# Mutating a minibinder against Paenibacillus dipeptidyl aminopeptidase

Target sequence: MECIVHFEVVHHGTDEIAKLRGLVMTPDKEKPTVDDMQEMLRMMGYEVHCTDEAALRFEPDRAGTDVEEIRIKKVDMGEEVYTPDMQLRAIAEQLMSKPNRSI

Starting binder sequence: DKKLIKAFDKLIKLLKKLRKKAKSKKDKKFYERSLDIVPDMKKQFKKKSNKKYKNDIYAELKYILFRLYKYAEKTGKDPKEFKDIMKELNQ

Structure prediction before any mutation:
């Protein structure tokens, strides 16, 4: 199934944020993994790696590059939209144990 | 730049054709959603003056075209029109 990944690219030296989309193909009804999204970004020519899996934040592999940060904003799977929420997730982690998916 | 705008226009026309020919509600919905994405990409490309973000949109179009081409290939459609658009962009 095709998933539409909405992401933002932040460049050094500009206030504008590029709002972009990518298509990620997954096996039936599976969510895109961090690796799937990293592959998408690398295929677009962004040399980045994930620095926060809960927030789906990516940073450049090398210092001094033009890209400052890439953030995944939502994953649209056709029927269900999955949105990482950094603030809500951070609050939940402080009030409760870590979500059971990654302990 | 002028080539990129032509590619957007060709892709939009192709997606409208594929939406009209879609045999299933799932395929029709997919092309409808793609038609929400690609015209917005063209609008942003024409609006942005920052070269960095124009390059981002160019990369986005190339990637989306490749994925649509693979979808057409997998579903037994003739992907020739996608391939032609991709060839124009890769000059």
């Amino acid at each position: 199934m095709e998933c539409i990944v909405h992401f933002e690219v932040v460049h050094h030296g500009t206030d504008e944020i590029a709002k972009l989309r990518g298509l990620v193909m997954t096996p039936d009804k599976e969510k895109p993994t961090v690796d799937d999204m990293q592959e998408m970004l690398r295929m677009m020519g962004y040399e980045v790696h994930c620095t926060d899996e809960a927030a789906l934040r990516f940073e450049p592999d090398r210092a001094g590059t033009d890209v400052e940060e890439i953030r995944i904003k939502k994953v649209d799977m056709g029927e269900e939209v999955y949105t990482p929420d950094m603030q809500l997730r951070a609050i939940a982690e402080q009030l409760m144990s870590k979500p059971n998916r990654s302990i | 730049d002028k080539k990129l705008i032509k590619a957007f226009d060709k892709l939009i026309k192709l997606l409208k054709k594929l939406r009209k020919k879609a045999k299933s509600k799932k395929d029709k919905k997919f092309y409808e959603r793609s038609l929400d994405i690609v015209p917005d990409m063209k609008k942003q490309f024409k609006k942005k003056s920052n070269k960095k973000y124009k390059n981002d949109i160019y990369a986005e179009l190339k990637y989306i075209l490749f994925r649509l081409y693979k979808y057409a290939e997998k579903t037994g459609k003739d992907p020739k029109e996608f391939k032609d658009i991709m060839k124009e962009l890769n000059q």

Every effect reported here rests on a computed assessment of a predicted interface, so neither structures nor outcomes are measured.

## D56→N

What happens when the binder's D56 becomes its neutral counterpart, asparagine?

Prediction: Computed binding goes down sharply. In the starting design, D56 on helix 3 hydrogen-bonds to target H11 and Y46 and rests against H11, A18 and L20. The mutant cannot be placed reliably on the target. Asparagine is similar in size, so its amide may be a poor match for these polar partners. The starting sequence remains the working design.

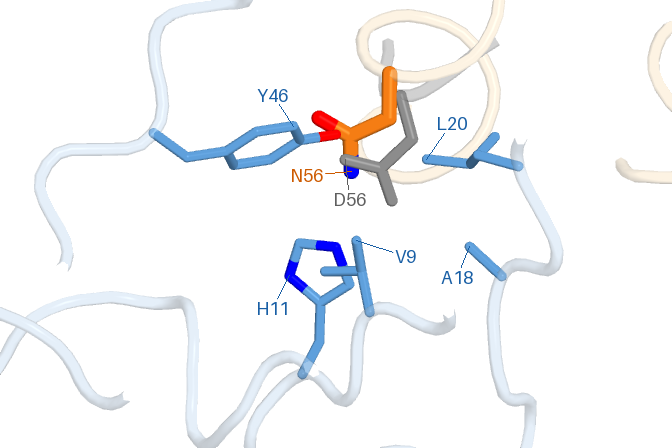
D56→N overlaid on the earlier pose near target H11 and Y46, with the old side chain gray, the new one orange and target residues blue. Here and below, any dashes link polar atoms that lie close in one sampled model; the discussion ignores those that don't recur across predictions.

## R33→I/Y63→L

How do aliphatic side chains fare at binder positions 33 and 63?

Prediction: The pair is expected to hurt. R33 on helix 2 touches target I4 and forms a salt bridge with D76. Y63 on helix 3 lies against target G22, L23, M40, M43 and M44 and hydrogen-bonds to the L23 backbone. Neither new side chain can make those polar links, a plausible cost, though the mutant's pose is uncertain. Neither is kept.

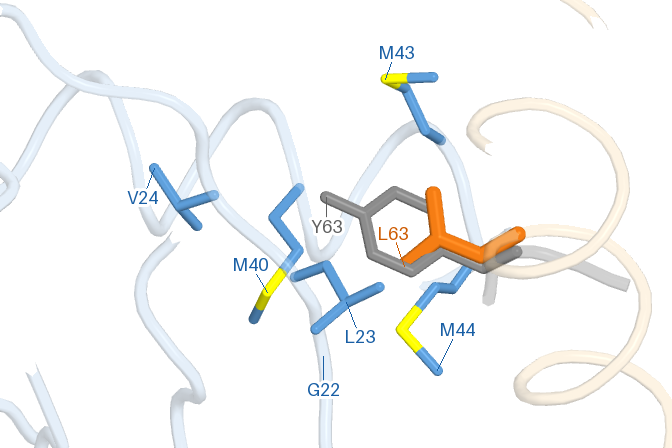
Y63→L among target L23, M40, M43 and M44.

## R33→H/Y63→S

What if the same positions take histidine and serine?

Prediction: The modelled interaction gets much weaker, and the pair is dropped. No dependable pose emerges. Histidine is shorter than arginine and mostly neutral, so it probably loses the salt bridge to target D76, while serine has no ring to cover the target's methionines. Their separate costs are unknown.

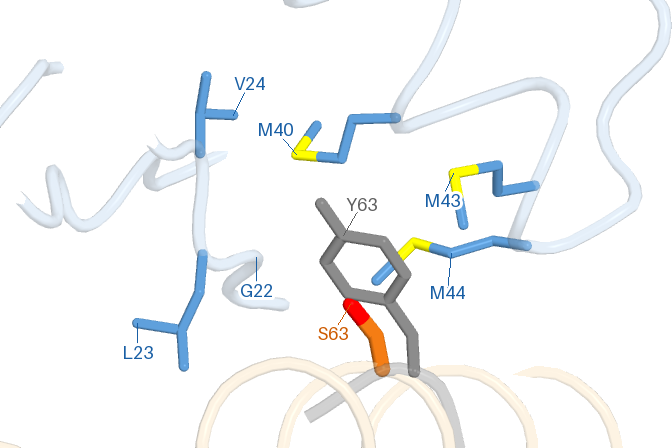
Y63→S overlaid on the earlier pose beside target L23, M40, M43 and M44.

## D56→L/R67→H

What comes of putting leucine at 56 and histidine at 67, both on binder helix 3?

Prediction: Computed binding falls steeply, so the working design stands. The mutant's placement is unresolved. Leucine cannot reproduce the hydrogen bonds to target H11 and Y46, and histidine may not reach the target L23 backbone as R67 does. Either loss could contribute.

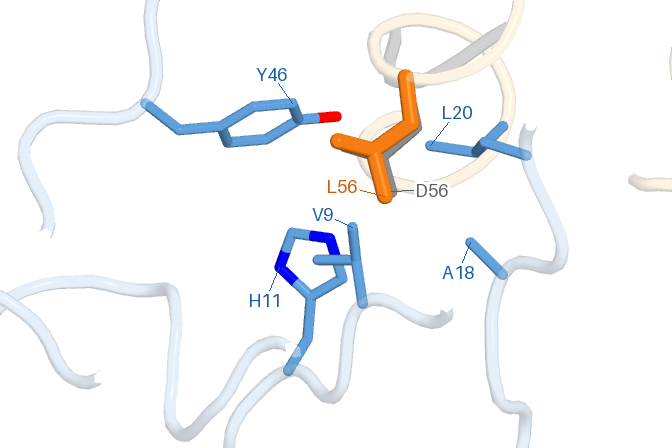
D56→L superimposed on the earlier pose near target H11, L20 and Y46.

## E60→D/Y63→I

How does the binder respond to a shorter acid at 60 and isoleucine at 63?

Prediction: Modelled binding is far weaker, and both mutations are discarded. E60 on helix 3 lies against target L20 and hydrogen-bonds to the R21 backbone. Aspartate has less reach, and isoleucine lacks the ring and hydroxyl of Y63. With no trustworthy pose, the loss cannot be assigned to either.

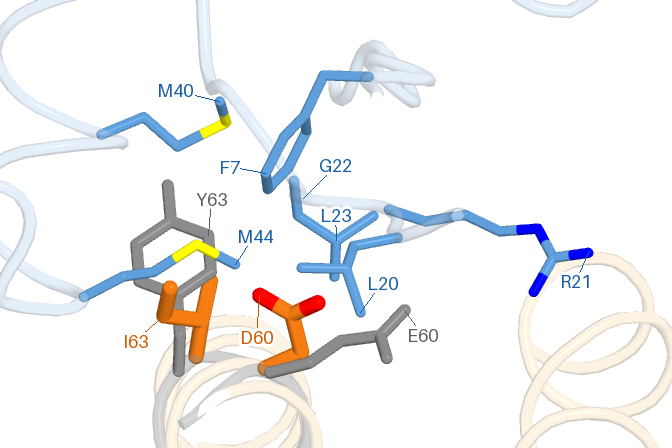
E60→D/Y63→I overlaid on the earlier pose near target L20, R21, L23 and M44.

## E32→K/K52→L

What follows when the binder gains a lysine at 32 and trades one for leucine at 52?

Prediction: The modelled interaction gets stronger, and this mutant becomes the working design. On helix 3, L52 still touches target H11 and D66 but gives up the lysine's salt bridge to D66 and hydrogen bond to the H12 backbone. Position 32 on helix 2 has no lasting target contact before or after. Nonpolar packing may be enough at 52, but the contacts do not explain the gain.

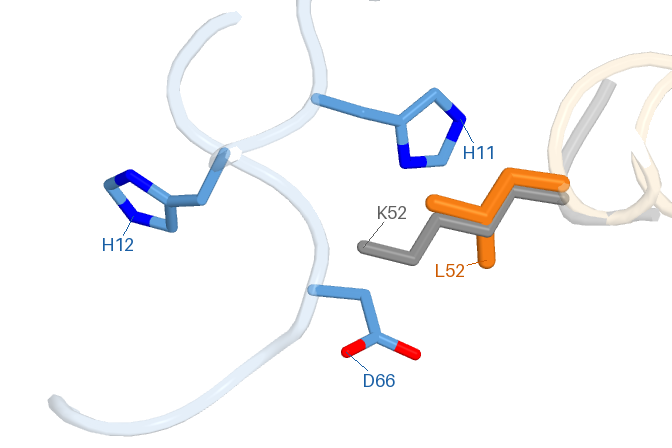
K52→L beside target H11, H12 and D66.

## E60→D

What does shortening the binder's E60 do on its own?

Prediction: It is expected to hurt badly, so E60 stays. In the working design, glutamate touches target L20 and engages R21 through both a backbone hydrogen bond and a salt bridge. The mutant has no reliable pose. With one methylene fewer, the carboxylate may sit where its charge is poorly satisfied.

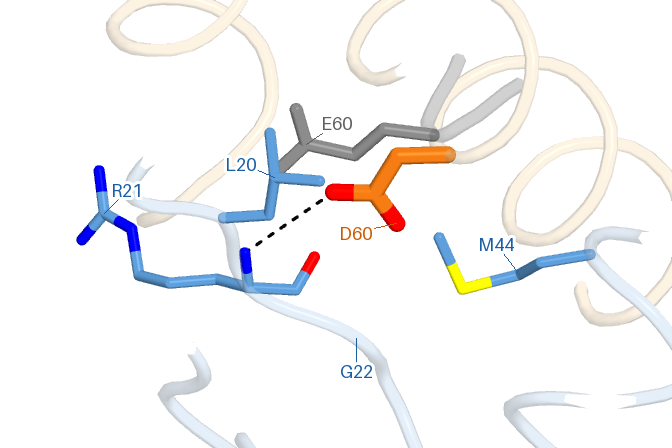
E60→D near target L20, R21, G22 and M44.

## K29→R/T75→V

Do arginine at 29 and valine at 75 make a difference?

Prediction: Computed binding is essentially unchanged. K29 on binder helix 2 only grazes target G78 and E79, whereas R29 forms a salt bridge with E2. Position 75 on helix 3 makes no consistent contact either way. Binder R33, A59 and E60 gain packing, while R67 loses its packing against target L23. The new contacts bring no net benefit, and the pair is set aside.

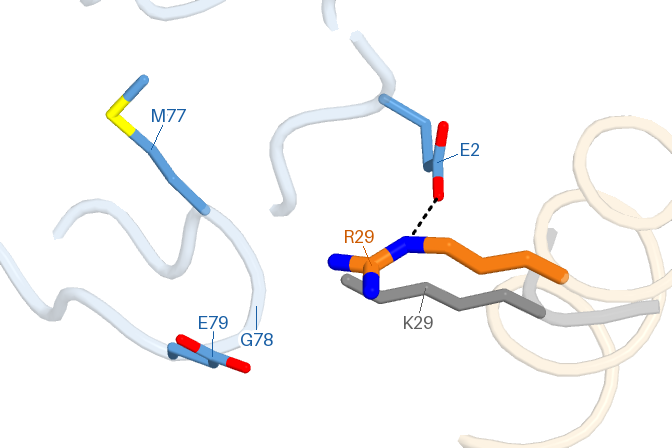
K29→R near target E2, M77, G78 and E79.

## Y53→I

What happens when isoleucine replaces the ring at 53 on binder helix 3?

Prediction: Computed binding goes up, and I53 joins the working design. It rests on target E16 and A18 as tyrosine does, without the hydrogen bond to the K19 backbone. Binder A59 now meets target M44, while binder K48 and R67 lose packing on E16 and L23. A smaller hydrophobic side chain may let the helix settle more favorably.

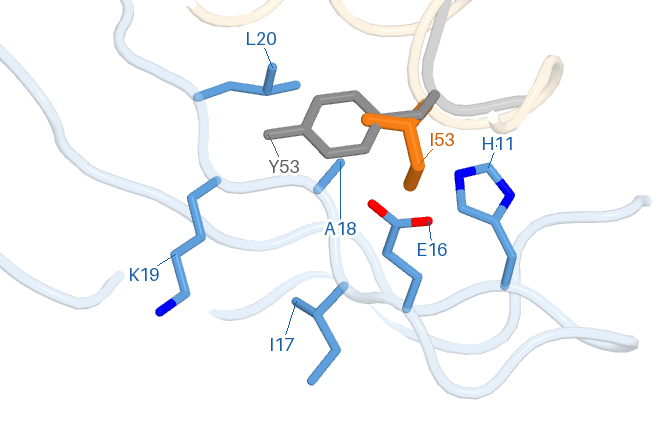
Y53→I beside target E16, A18 and K19.

## K29→R/K48→E

How does R29 fare alongside a charge reversal at binder loop position 48?

Prediction: The pair is expected to help, and both are carried forward. Where K29 only brushes target E2, R29 packs against it, forms a salt bridge with it and hydrogen-bonds to the M77 backbone. E48 replaces a salt bridge to target E16 with a close like charge, normally a penalty.

Elsewhere, binder R33 gains a hydrogen bond to the target E2 backbone, and binder Q44 bonds to target R21 and the K19 backbone. Binder D40 loses its packing and salt bridge with R21. This rearrangement may outweigh the repulsion, but R29 cannot take sole credit, since its earlier pairing is neutral.

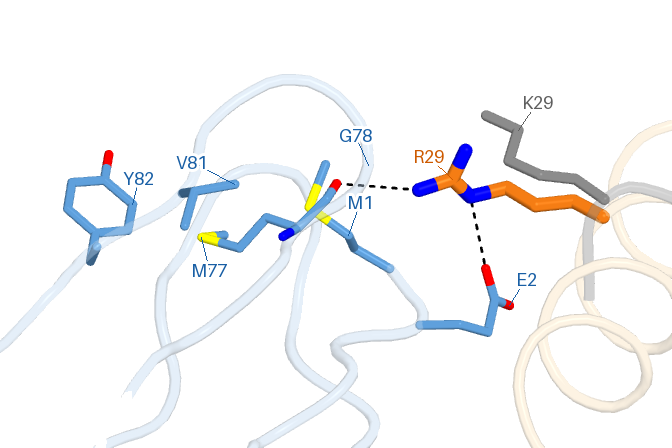
K29→R beside target E2, M77 and G78.

## D56→A/R67→M

What if binder D56 is trimmed to alanine while R67 becomes methionine?

Prediction: The modelled interaction holds about level, and the working design is unchanged. A56 keeps contact with target L20 but loses A18 and the hydrogen bonds to H11 and Y46. Position 67 only skims the target either way. New packing, of binder M41 on target R21 and binder E60 on target M44, may compensate. A small residue at 56 may be easier to accommodate than a mismatched one, though the background also differs from that of D56→N.

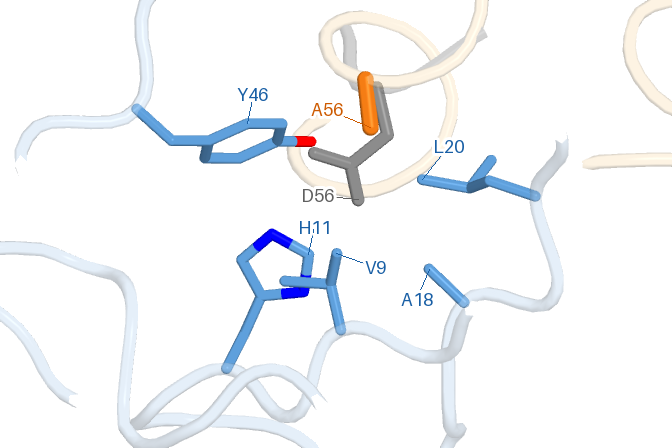
D56→A near target H11, A18, L20 and Y46.

## Y63→S/F66→M

What is the effect of replacing two aromatic rings on binder helix 3 with serine and methionine?

Prediction: Modelled binding is weaker, so both rings stay. Of the tyrosine's broad footprint, S63 retains only target M44, while M66 touches target M43 as F66 does. Binder R67 picks up the target L23 backbone and M43 without making up the difference. The contacts suggest that losing Y63 is the main cost, though it is not tested alone.

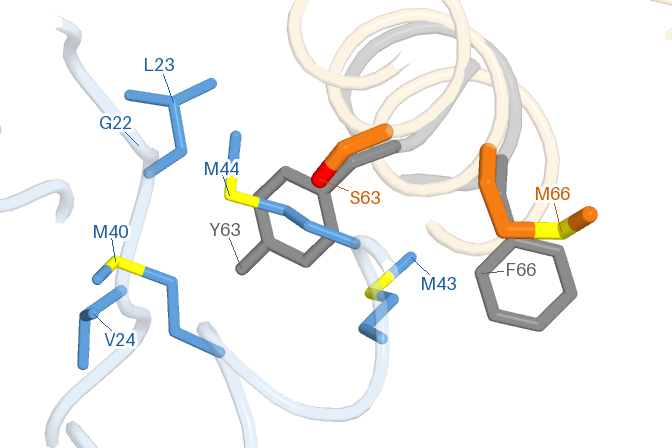
Y63→S/F66→M against target L23, M40, M43 and M44.

## D40→E/D56→A

How does alanine at 56 behave when paired with a longer acid at 40?

Prediction: Computed binding drops a long way, and the mutant is rejected. D40 on binder helix 2 makes only glancing contact with target R21, and the mutant cannot be placed with confidence. Since A56 is tolerated with M67, the cause may be E40, or lost hydrogen bonds at 56 that go uncompensated here.

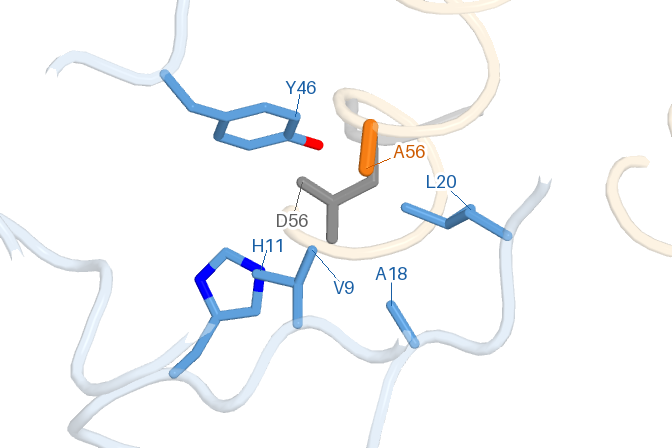
D56→A overlaid on the earlier pose near target H11, L20 and Y46.

## Q44→Y/D56→H

What do tyrosine at 44 and histidine at 56 do for the binder?

Prediction: They are expected to hurt greatly, and neither is adopted. Q44 on helix 2 hydrogen-bonds to target R21 and the K19 backbone, while D56 bonds to target H11 and Y46. Rings could crowd either site, but there is no reliable pose to confirm it.

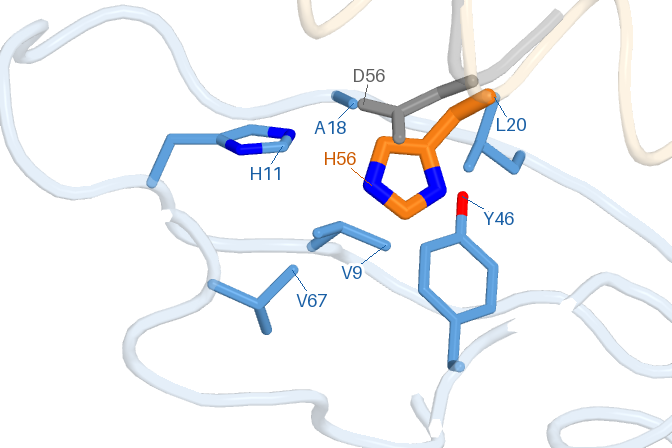
D56→H superimposed on the earlier pose among target V9, H11, L20 and Y46.

## E60→G

What happens when binder position 60 loses its side chain altogether?

Prediction: Computed binding stays about the same, and E60 is retained. Glycine gives up target L20 and R21 and scarcely reaches M44. Binder D40 regains its salt bridge to R21 as Q44 loses its bond there, and binder I37 meets target L23. D40 may stand in as the charge partner, which suggests that an absent acid at 60 costs less than a misplaced aspartate.

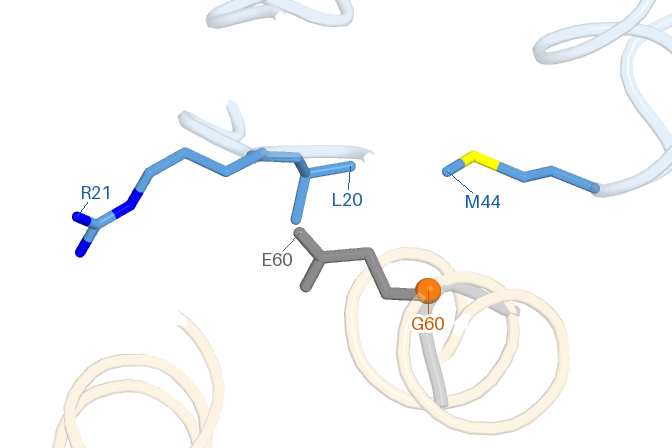
E60→G near target L20, R21 and M44.

## N50→F

How does phenylalanine fare in place of N50 in the binder's loop?

Prediction: The modelled interaction gets weaker, so N50 stays. Its hydrogen bond to target T14 gives way to simple packing. Binder E48 is also no longer close to target E16, but that relief does not rescue the mutant. The threonine hydroxyl probably favors a polar partner, or asparagine may better suit the loop's shape.

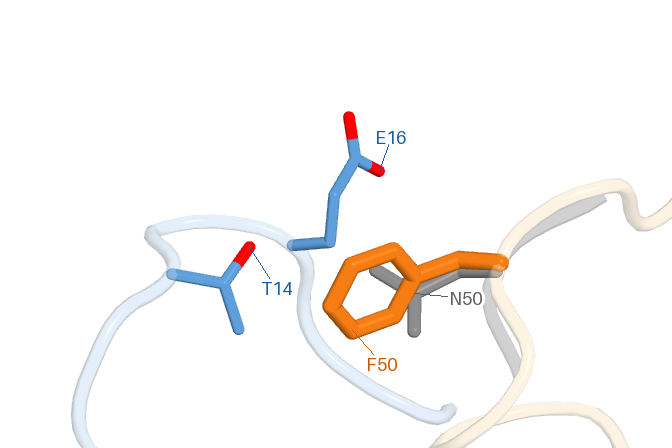
N50→F beside target T14 and E16.

## L52→M/D56→F

What results from methionine at binder position 52 and phenylalanine at 56?

Prediction: Modelled binding is much weaker, and the pair is not kept. L52 rests on target H11 and D66, and D56 bonds to the same histidine from one helical turn away. The mutant's pose is uncertain. A bulky ring may not fit beside target H11 and Y46, though M52 could share the blame.

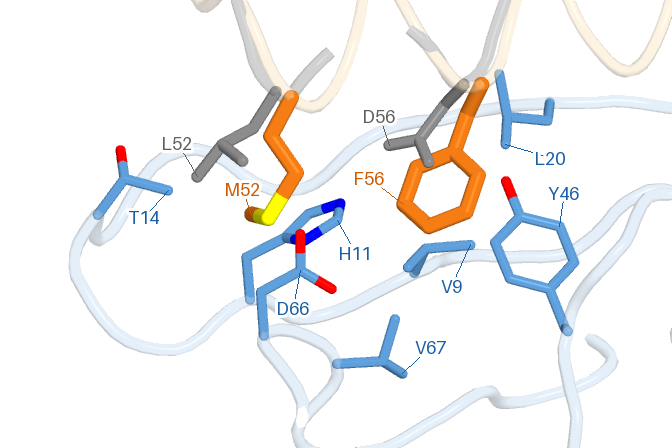
L52→M/D56→F overlaid on the earlier pose near target H11, L20, Y46 and D66.

## K29→R/E32→K/K48→E/K52→L/Y53→I

The best design overall carries these five mutations. Its predicted binding is far stronger than that of the starting design, and its interface is modelled with confidence.

Final binder sequence: DKKLIKAFDKLIKLLKKLRKKAKSKKDKRFYKRSLDIVPDMKKQFKKESNKLIKNDIYAELKYILFRLYKYAEKTGKDPKEFKDIMKELNQ

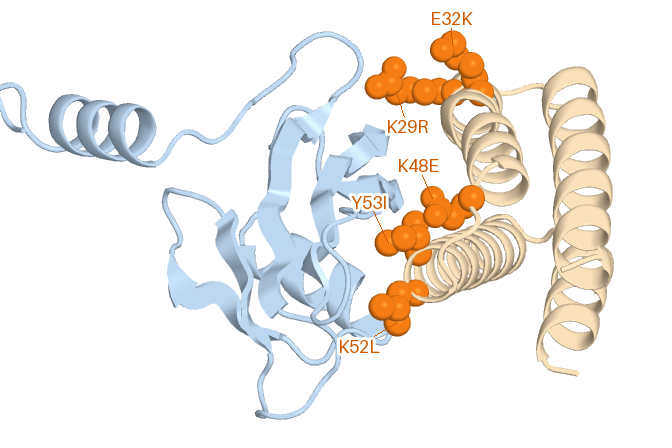
The final complex, with the target pale blue, the binder pale orange and the side chains that differ from the start as orange spheres.

## What this target wants from a binder

On helix 3, the predictions favor tyrosine at 63, covering target M40, M43 and M44 and bonding to the L23 backbone, with A59 and F66 packing alongside. Every mutant lacking Y63 fares worse, although each carries a second mutation. Isoleucine is preferred to tyrosine at 53, and L52 is favored together with K32. D56 suits target H11 and Y46, and E60 suits target R21, though glycine is tolerated at 60 and alanine at 56 in one pairing.

On helix 2, the models favor arginines at 29 and 33 facing target E2 and D76, hydrophobic packing from F30 and I37, and hydrogen bonding from Q44. The gain with R29 appears only alongside E48. In the loop, polar N50 suits target T14.

The predictions argue against asparagine or bulky residues at 56, aspartate at 60, small or aliphatic residues at 63 and phenylalanine at 50. Even conservative mutations call for caution, as D56→N and E60→D are each expected to hurt severely.